# Mutating a nanobody against a DUF6673 protein

The target is a DUF6673 domain-containing protein from Thomasclavelia ramosa, possibly a single domain of it. The binding site is a mostly helical surface with an adjoining loop. Every structure and ranking here comes from computation, and no affinity has been measured.

Target sequence: MSLEELKKLYDIDFEDIDFLERYYNAYTKFNNRIKSIKKDGNVIEKLKKTCEYYRKFFDEIFGNGASNKLFGNKNNIRLLEETLMTLIQENERTNERMASRRMKVQPKNRAQRRNQK

Starting nanobody: QVQLVESGGGLVQPGGSLRLSCAASGFTLRNYAMSWVRQAPGEGFEWVSSILVFGVTLDGDSAKGRFTTSRDDAKNTLYLQMSNLQPEDTGVYYCATGNTINLRRKPDSWGQGTQVTVSS

Backbone model:
Amino acid sequence: MSLEELKKLYDIDFEDIDFLERYYNAYTKFNNRIKSIKKDGNVIEKLKKTCEYYRKFFDEIFGNGASNKLFGNKNNIRLLEETLMTLIQENERTNERMASRRMKVQPKNRAQRRNQK
Amino acid sequence: QVQLVESGGGLVQPGGSLRLSCAASGFTLRNYAMSWVRQAPGEGFEWVSSILVFGVTLDGDSAKGRFTTSRDDAKNTLYLQMSNLQPEDTGVYYCATGNTINLRRKPDSWGQGTQVTVSS
Repeated sequence: MSLEELKKLYDIDFEDIDFLERYYNAYTKFNNRIKSIKKDGNVIEKLKKTCEYYRKFFDEIFGNGASNKLFGNKNNIRLLEETLMTLIQENERTNERMASRRMKVQPKNRAQRRNQK
Repeated sequence: QVQLVESGGGLVQPGGSLRLSCAASGFTLRNYAMSWVRQAPGEGFEWVSSILVFGVTLDGDSAKGRFTTSRDDAKNTLYLQMSNLQPEDTGVYYCATGNTINLRRKPDSWGQGTQVTVSS
């Protein structure tokens, strides 16, 4: 699912602190859940668990029922992964933009603070 | 351009170990599910294992308990650690993007593969 398709359904703004907090909390829980999947388990059971955790990630960010609204009852693991990567990449692009702005401003702000001391 | 280059194969005795590498270029390997497949002489392709985007590994019957799939994001490289190799493991090993459980033929986009020969 593309970023434009997601934005038609949900407000996605990684510069909004409330959104960023929901995203970060959900991402931390997601990573812990993924790490908890046993390595020697059945292939189908591991796939079902992985899809469950992908859907929980979306529900924790966008609210209960969001994964059903986005994906229906289908557990297409490629679609779930692609959509999750879309959000991660948008956060990364936002961080890069903010880092670039800080580099252009930070040297000037440091010089100003030194001059006041 | 996307490129996958397998290496690390060789001749080993039964019970031996090998570590296969798959160096990726032209894309970021971590962003994709990746698979190992193999082809024995005169046989079709057999799915060996996969690693999903967020690190979940899936092992085929031939790999279970003996082979471990991993990746190094910094080197953009996929690995297959093989142990307790048997003659039935002899074949050409390929890496591919995606989950290839139902693969029936070699895609043109795969590399040359790396030969593993287990001989008593």

Numbering runs sequentially along each chain, without an antibody scheme. The nanobody initially makes most of its contacts through CDR2, its second binding loop. All mutations are in the nanobody, and each design is built on and compared with the baseline, the best design so far.

## 1. Thr57→Glu

In CDR2, Thr57 makes a backbone hydrogen bond to target Lys46. The design ranks higher and becomes the baseline. Glu57 keeps that bond and adds packing and a salt bridge with target Lys39, which also gains a salt bridge to binder Asp59 and a backbone hydrogen bond to binder Phe67. The added negative charge probably helps organize contacts around this loop lysine.

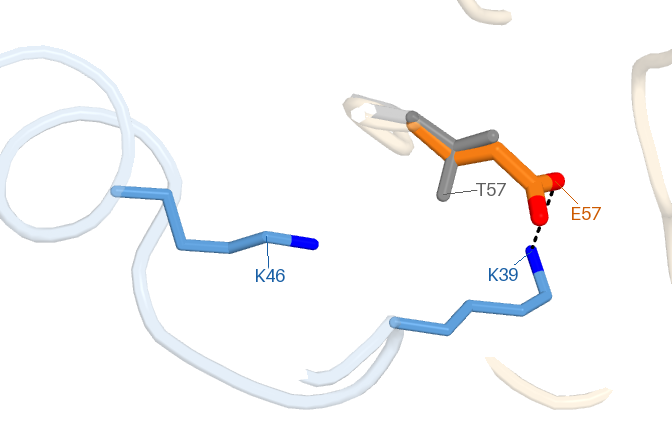
Thr57→Glu beside target Lys39 and Lys46, with the old side chain gray, the new one orange and target residues blue. The close-ups each come from a single predicted structure, whose polar contacts are dashed; the discussion ignores those that don't recur across predictions.

## 2. Ala33→Arg

Ala33, in CDR1, only grazes target Glu81. With arginine, the design ranks lower. Despite their opposite charges, no salt bridge forms, so the extra bulk seems to bring nothing in return.

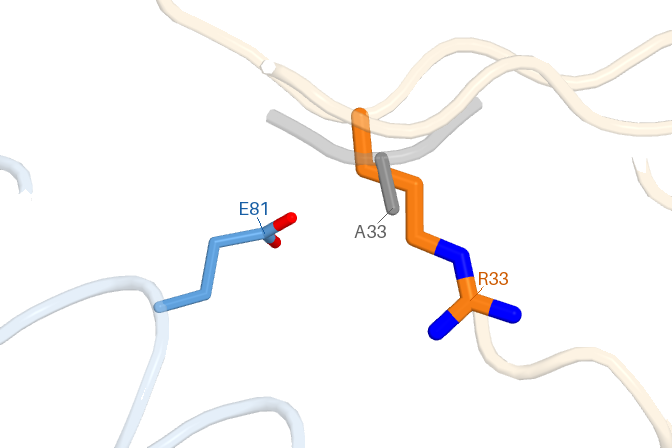
Ala33→Arg with target Glu81.

## 3. Leu58→Trp

Leu58 of CDR2 rests against target Val43, Lys46 and Leu47. Tryptophan ranks far lower. It loses Lys46, although binder Leu52 gains contact with target Glu81. The broad ring likely fits this patch less closely than leucine.

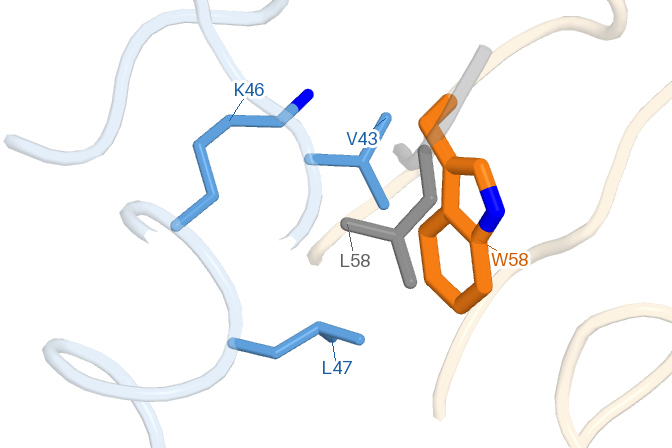
Leu58→Trp with target Val43, Lys46 and Leu47.

## 4. Arg30→Tyr

CDR1's Arg30 forms a salt bridge with target Glu92. The mutant ranks lower. Tyr30 makes no lasting target contact, and losing the charge pair is a plausible cause.

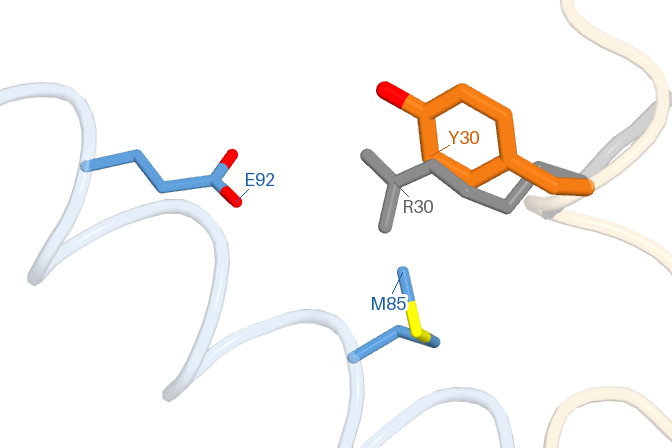
Arg30→Tyr with target Met85 and Glu92.

## 5. Leu58→Met

Methionine replaces the leucine lying against target Val43, Lys46 and Leu47. This design also ranks far lower. Met58 misses Lys46, and binder Glu57 loses its salt bridge to target Lys39, though binder Thr68 gains a hydrogen bond there. Hydrophobicity alone appears insufficient without leucine's branched shape.

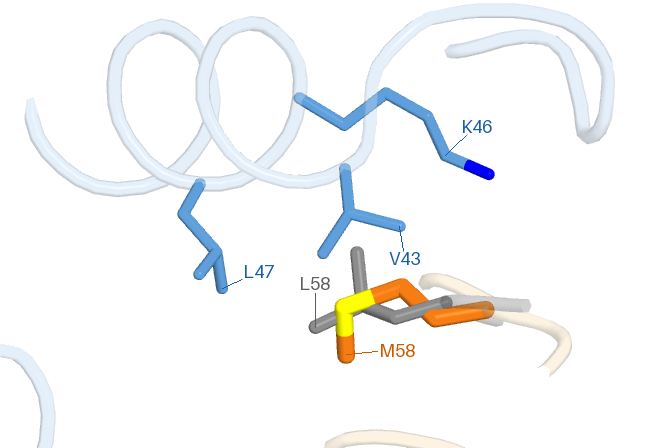
Leu58→Met with target Val43, Lys46 and Leu47.

## 6. Asn99→Leu, Thr100→Leu and Ile101→Leu

In CDR3, Asn99 brushes target Arg78, Thr100 has no consistent contact, and Ile101 skims target Leu47. The trio ranks higher, and all three are carried forward. Leu99 now packs against target Leu47, while positions 100 and 101 change little and binder Arg30 loses its salt bridge. Added hydrophobic contact may help, but no single mutation can be credited.

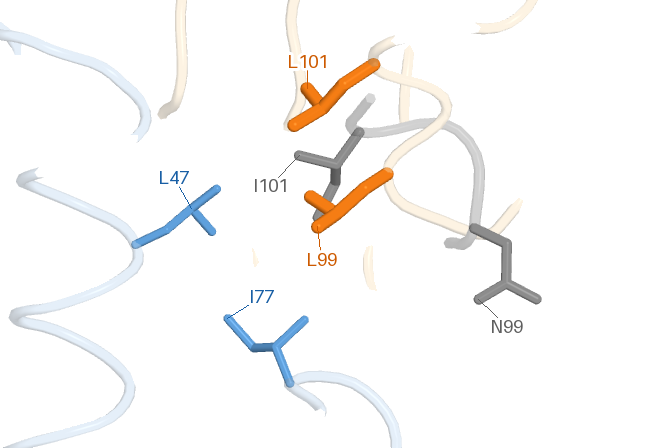
Asn99→Leu and Ile101→Leu near target Leu47 and Ile77, with the old binder overlaid on the new pose.

## 7. Asp59→Gln

Asp59, in CDR2, pairs its charge with target Lys39. Glutamine ranks lower. It still touches the lysine, but binder Glu57 loses its packing there and Phe67 its hydrogen bond. Binder Thr68 bonds to Lys39 and Arg30 regains its salt bridge, apparently too little to offset the disturbed network.

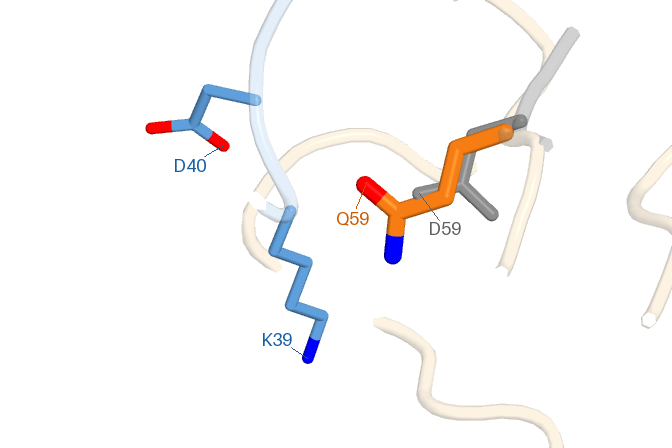
Asp59→Gln with target Lys39 and Asp40.

## 8. Glu57→Tyr

Glu57 engages target Lys39 through packing and charge, and Lys46 through a backbone bond. The tyrosine design ranks lower. Only the backbone bond survives. Binder Asp59 and Phe67 also lose their bonds to Lys39, and Leu52 leaves target Ile77. A neutral ring seems a poor substitute for the carboxylate.

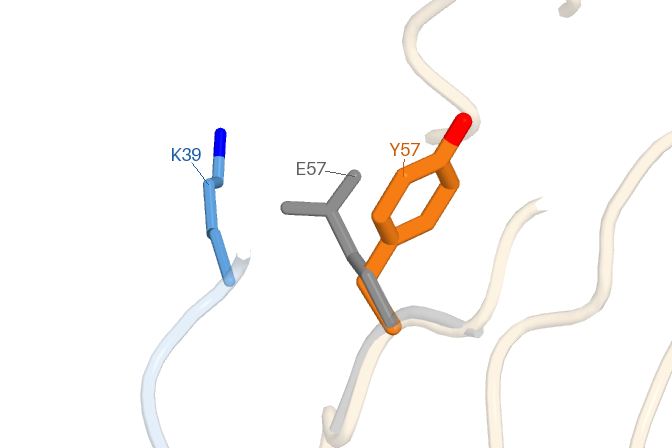
Glu57→Tyr with target Lys39.

## 9. Glu57→Val

The same partner of target Lys39 and Lys46 becomes small and nonpolar. Again the design ranks lower. Val57 retains just the backbone bond, and binder Phe67 loses its bond to Lys39. Threonine, tyrosine and valine all trail glutamate, suggesting that its charge and reach matter.

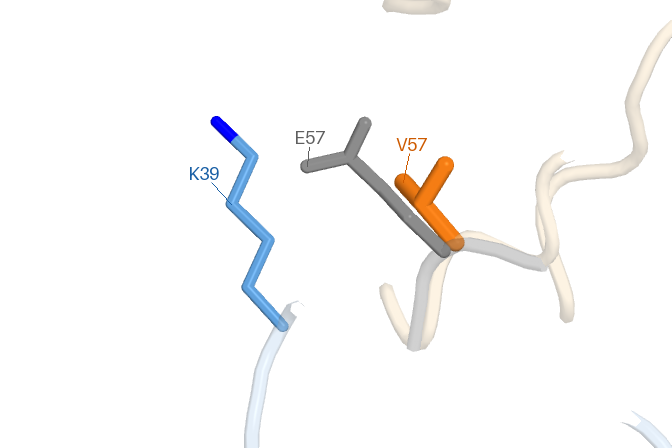
Glu57→Val with target Lys39.

## 10. Leu52→His and Phe54→Met

In CDR2, Leu52 contacts target Thr50 and Ile77, while Phe54 nestles among target Phe30, Tyr54, Leu84, Met85 and Ile88. The pair ranks far lower. The complex is too uncertain to assign new contacts. Adding polarity and removing an aromatic ring could each weaken this largely hydrophobic core.

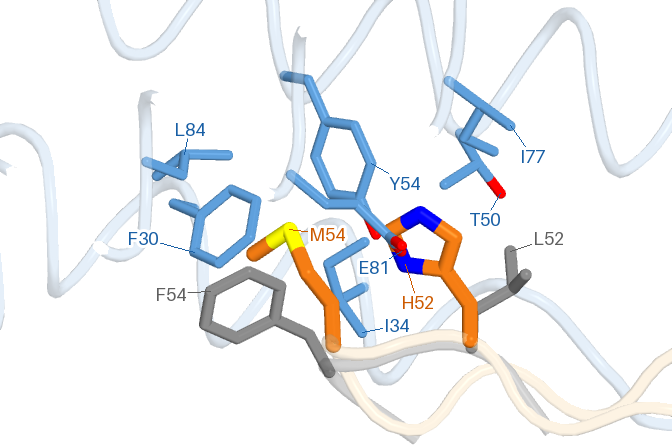
Leu52→His and Phe54→Met overlaid on the earlier pose, among target Phe30, Ile34, Thr50, Tyr54, Ile77, Glu81 and Leu84.

## 11. Arg30→Lys, Leu58→Asn and Asp59→Asn

Arg30 now only brushes target Met85, Leu58 covers target Val43, Lys46 and Leu47, and Asp59 pairs with target Lys39. Together the mutations rank far lower. Lys30 finds no stable partner, Asn58 keeps only Val43, and Asn59 merely grazes it. Target Lys39 gains a bond to binder Thr68 but loses Glu57's packing and Phe67's bond. Lost packing and lost charge may both contribute.

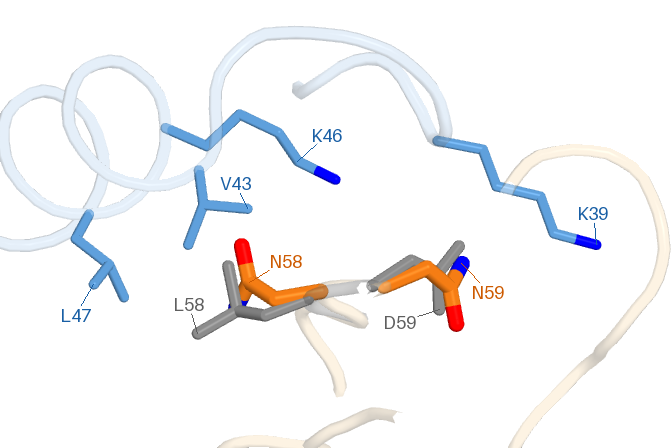
Leu58→Asn and Asp59→Asn with target Lys39, Val43, Lys46 and Leu47.

## 12. Ala33→Tyr and Asp59→Asn

Ala33 lies at the fringe of target Glu81, and Asp59 forms a salt bridge with target Lys39. The design ranks about level with the baseline, which stays. Both salt bridges to Lys39 disappear, as does some packing by binder Leu52 and Leu99. However, Tyr33 meets target Arg78, binder Arg30 engages target Met85 and Glu92, and binder Thr68 bonds to Lys39. Gains and losses may cancel.

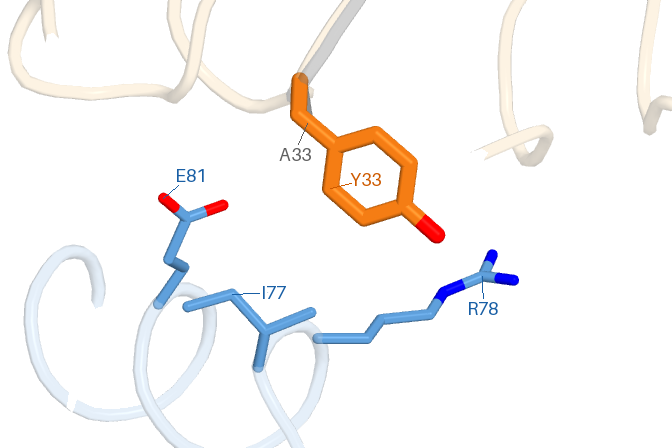
Ala33→Tyr with target Ile77, Arg78 and Glu81.

## 13. Leu52→Ile and Asp59→Ser

Leu52 lies against target Thr50 and Ile77, and Asp59 pairs with target Lys39. This combination ranks far lower. Ile52 keeps only Thr50, while Ser59 leaves Lys39, as do binder Glu57 and Phe67. Two areas lose contacts at once, so their shares of the drop are unknown.

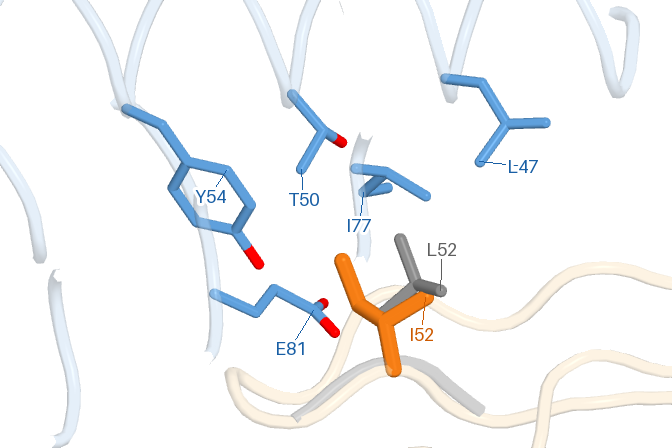
Leu52→Ile with target Leu47, Thr50, Tyr54, Ile77 and Glu81.

## 14. Ala33→Lys and Val53→Tyr

Ala33 skims target Glu81. Val53, in CDR2, makes a backbone hydrogen bond to Glu81 and packs against it and target Met85. The result ranks far lower. Lys33 forms a salt bridge with Glu81, but Tyr53 loses the backbone bond and Met85, and binder Leu52 and Leu99 lose packing. The larger residues may crowd the interface.

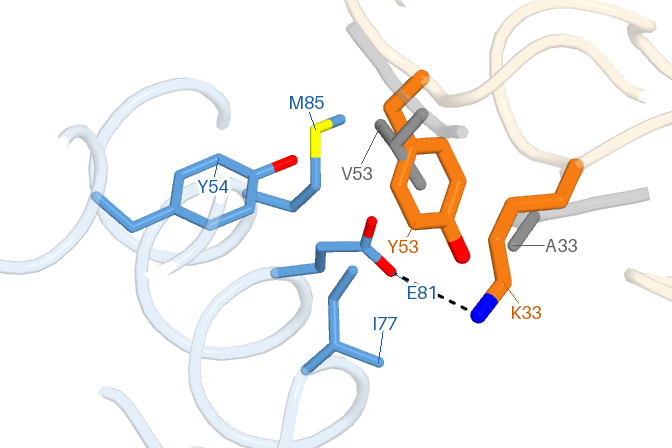
Ala33→Lys and Val53→Tyr with target Tyr54, Ile77, Glu81 and Met85.

## 15. Phe54→Tyr

Binder Phe54 sits among target Phe30, Tyr54, Leu84, Met85 and Ile88. With one added hydroxyl, the design ranks far lower. The ring loses Met85, which binder Asn31 picks up, and binder Leu52 loses target Ile77. This mostly nonpolar pocket probably accommodates the hydroxyl poorly.

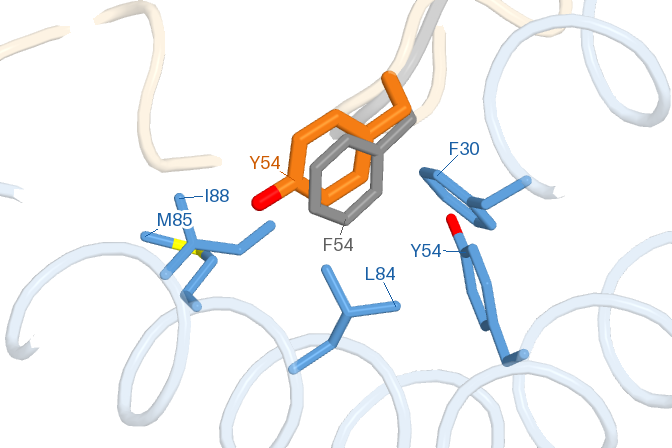
Phe54→Tyr with target Phe30, Tyr54, Leu84, Met85 and Ile88.

## 16. Leu29→Ile and Arg105→Glu

Neither Leu29 in CDR1 nor Arg105 in CDR3 consistently touches the target. The design ranks higher, and both mutations join the baseline. The new residues make no lasting contact either. Binder Arg30 engages target Met85 and Glu92, while binder Val53 loses Met85 and Leu99 loses target Leu47. The contacts do not clearly explain the gain, which may be indirect.

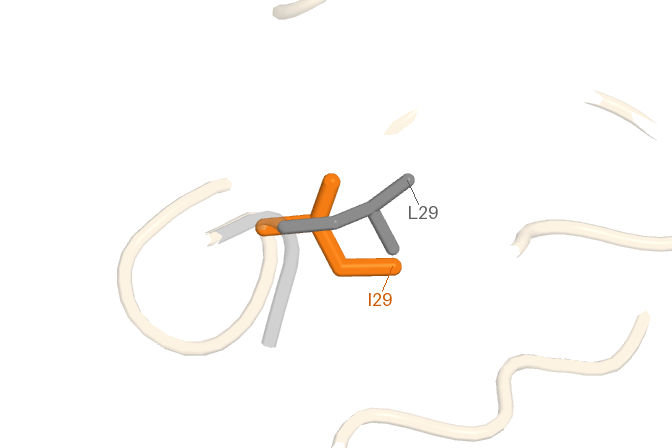
Leu29→Ile, with no target residue close enough to draw.

## 17. Ala33→Tyr

The alanine bordering target Glu81 becomes tyrosine, this time alone. It ranks lower than the baseline. Tyr33 only grazes target Ile77 and Glu81, so the ring seems to add bulk without useful packing.

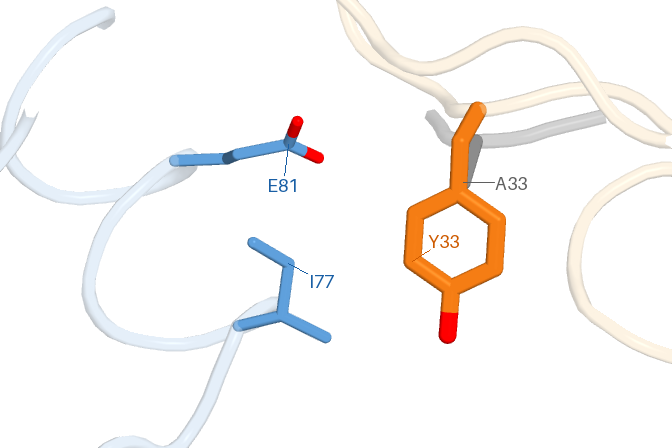
Ala33→Tyr with target Ile77 and Glu81.

## The final design

Design 16 is the best overall, ranking far higher than the start, with a confidently predicted interface. It carries Leu29→Ile, Thr57→Glu, Asn99→Leu, Thr100→Leu, Ile101→Leu and Arg105→Glu.

Final nanobody: QVQLVESGGGLVQPGGSLRLSCAASGFTIRNYAMSWVRQAPGEGFEWVSSILVFGVELDGDSAKGRFTTSRDDAKNTLYLQMSNLQPEDTGVYYCATGLLLNLREKPDSWGQGTQVTVSS

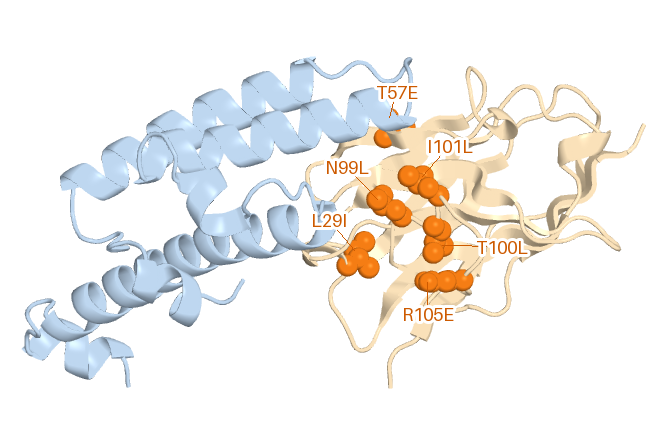
The final complex, with the target pale blue, the binder pale orange and the mutated side chains as orange spheres.

## What this target wants

The predictions favor an interface centered on closely fitting CDR2 side chains. Binder position 54 prefers phenylalanine in the pocket around target Phe30 and Leu84, and position 58 prefers leucine against target Val43, Lys46 and Leu47. Binder Leu52 and Val53 also look worth keeping, although they were changed only alongside other mutations.

Target Lys39 favors acidic partners, glutamate at binder position 57 and, less strictly, aspartate at 59. Arginine at binder position 30 can pair with target Glu92, though that bridge does not always track the ranking. The CDR3 leucines and the Ile29 and Glu105 pair are supported only as groups.

The predictions argue against a hydroxyl on the ring at 54, reshaping 58, neutralizing 57 and enlarging 33, where no replacement improves on alanine.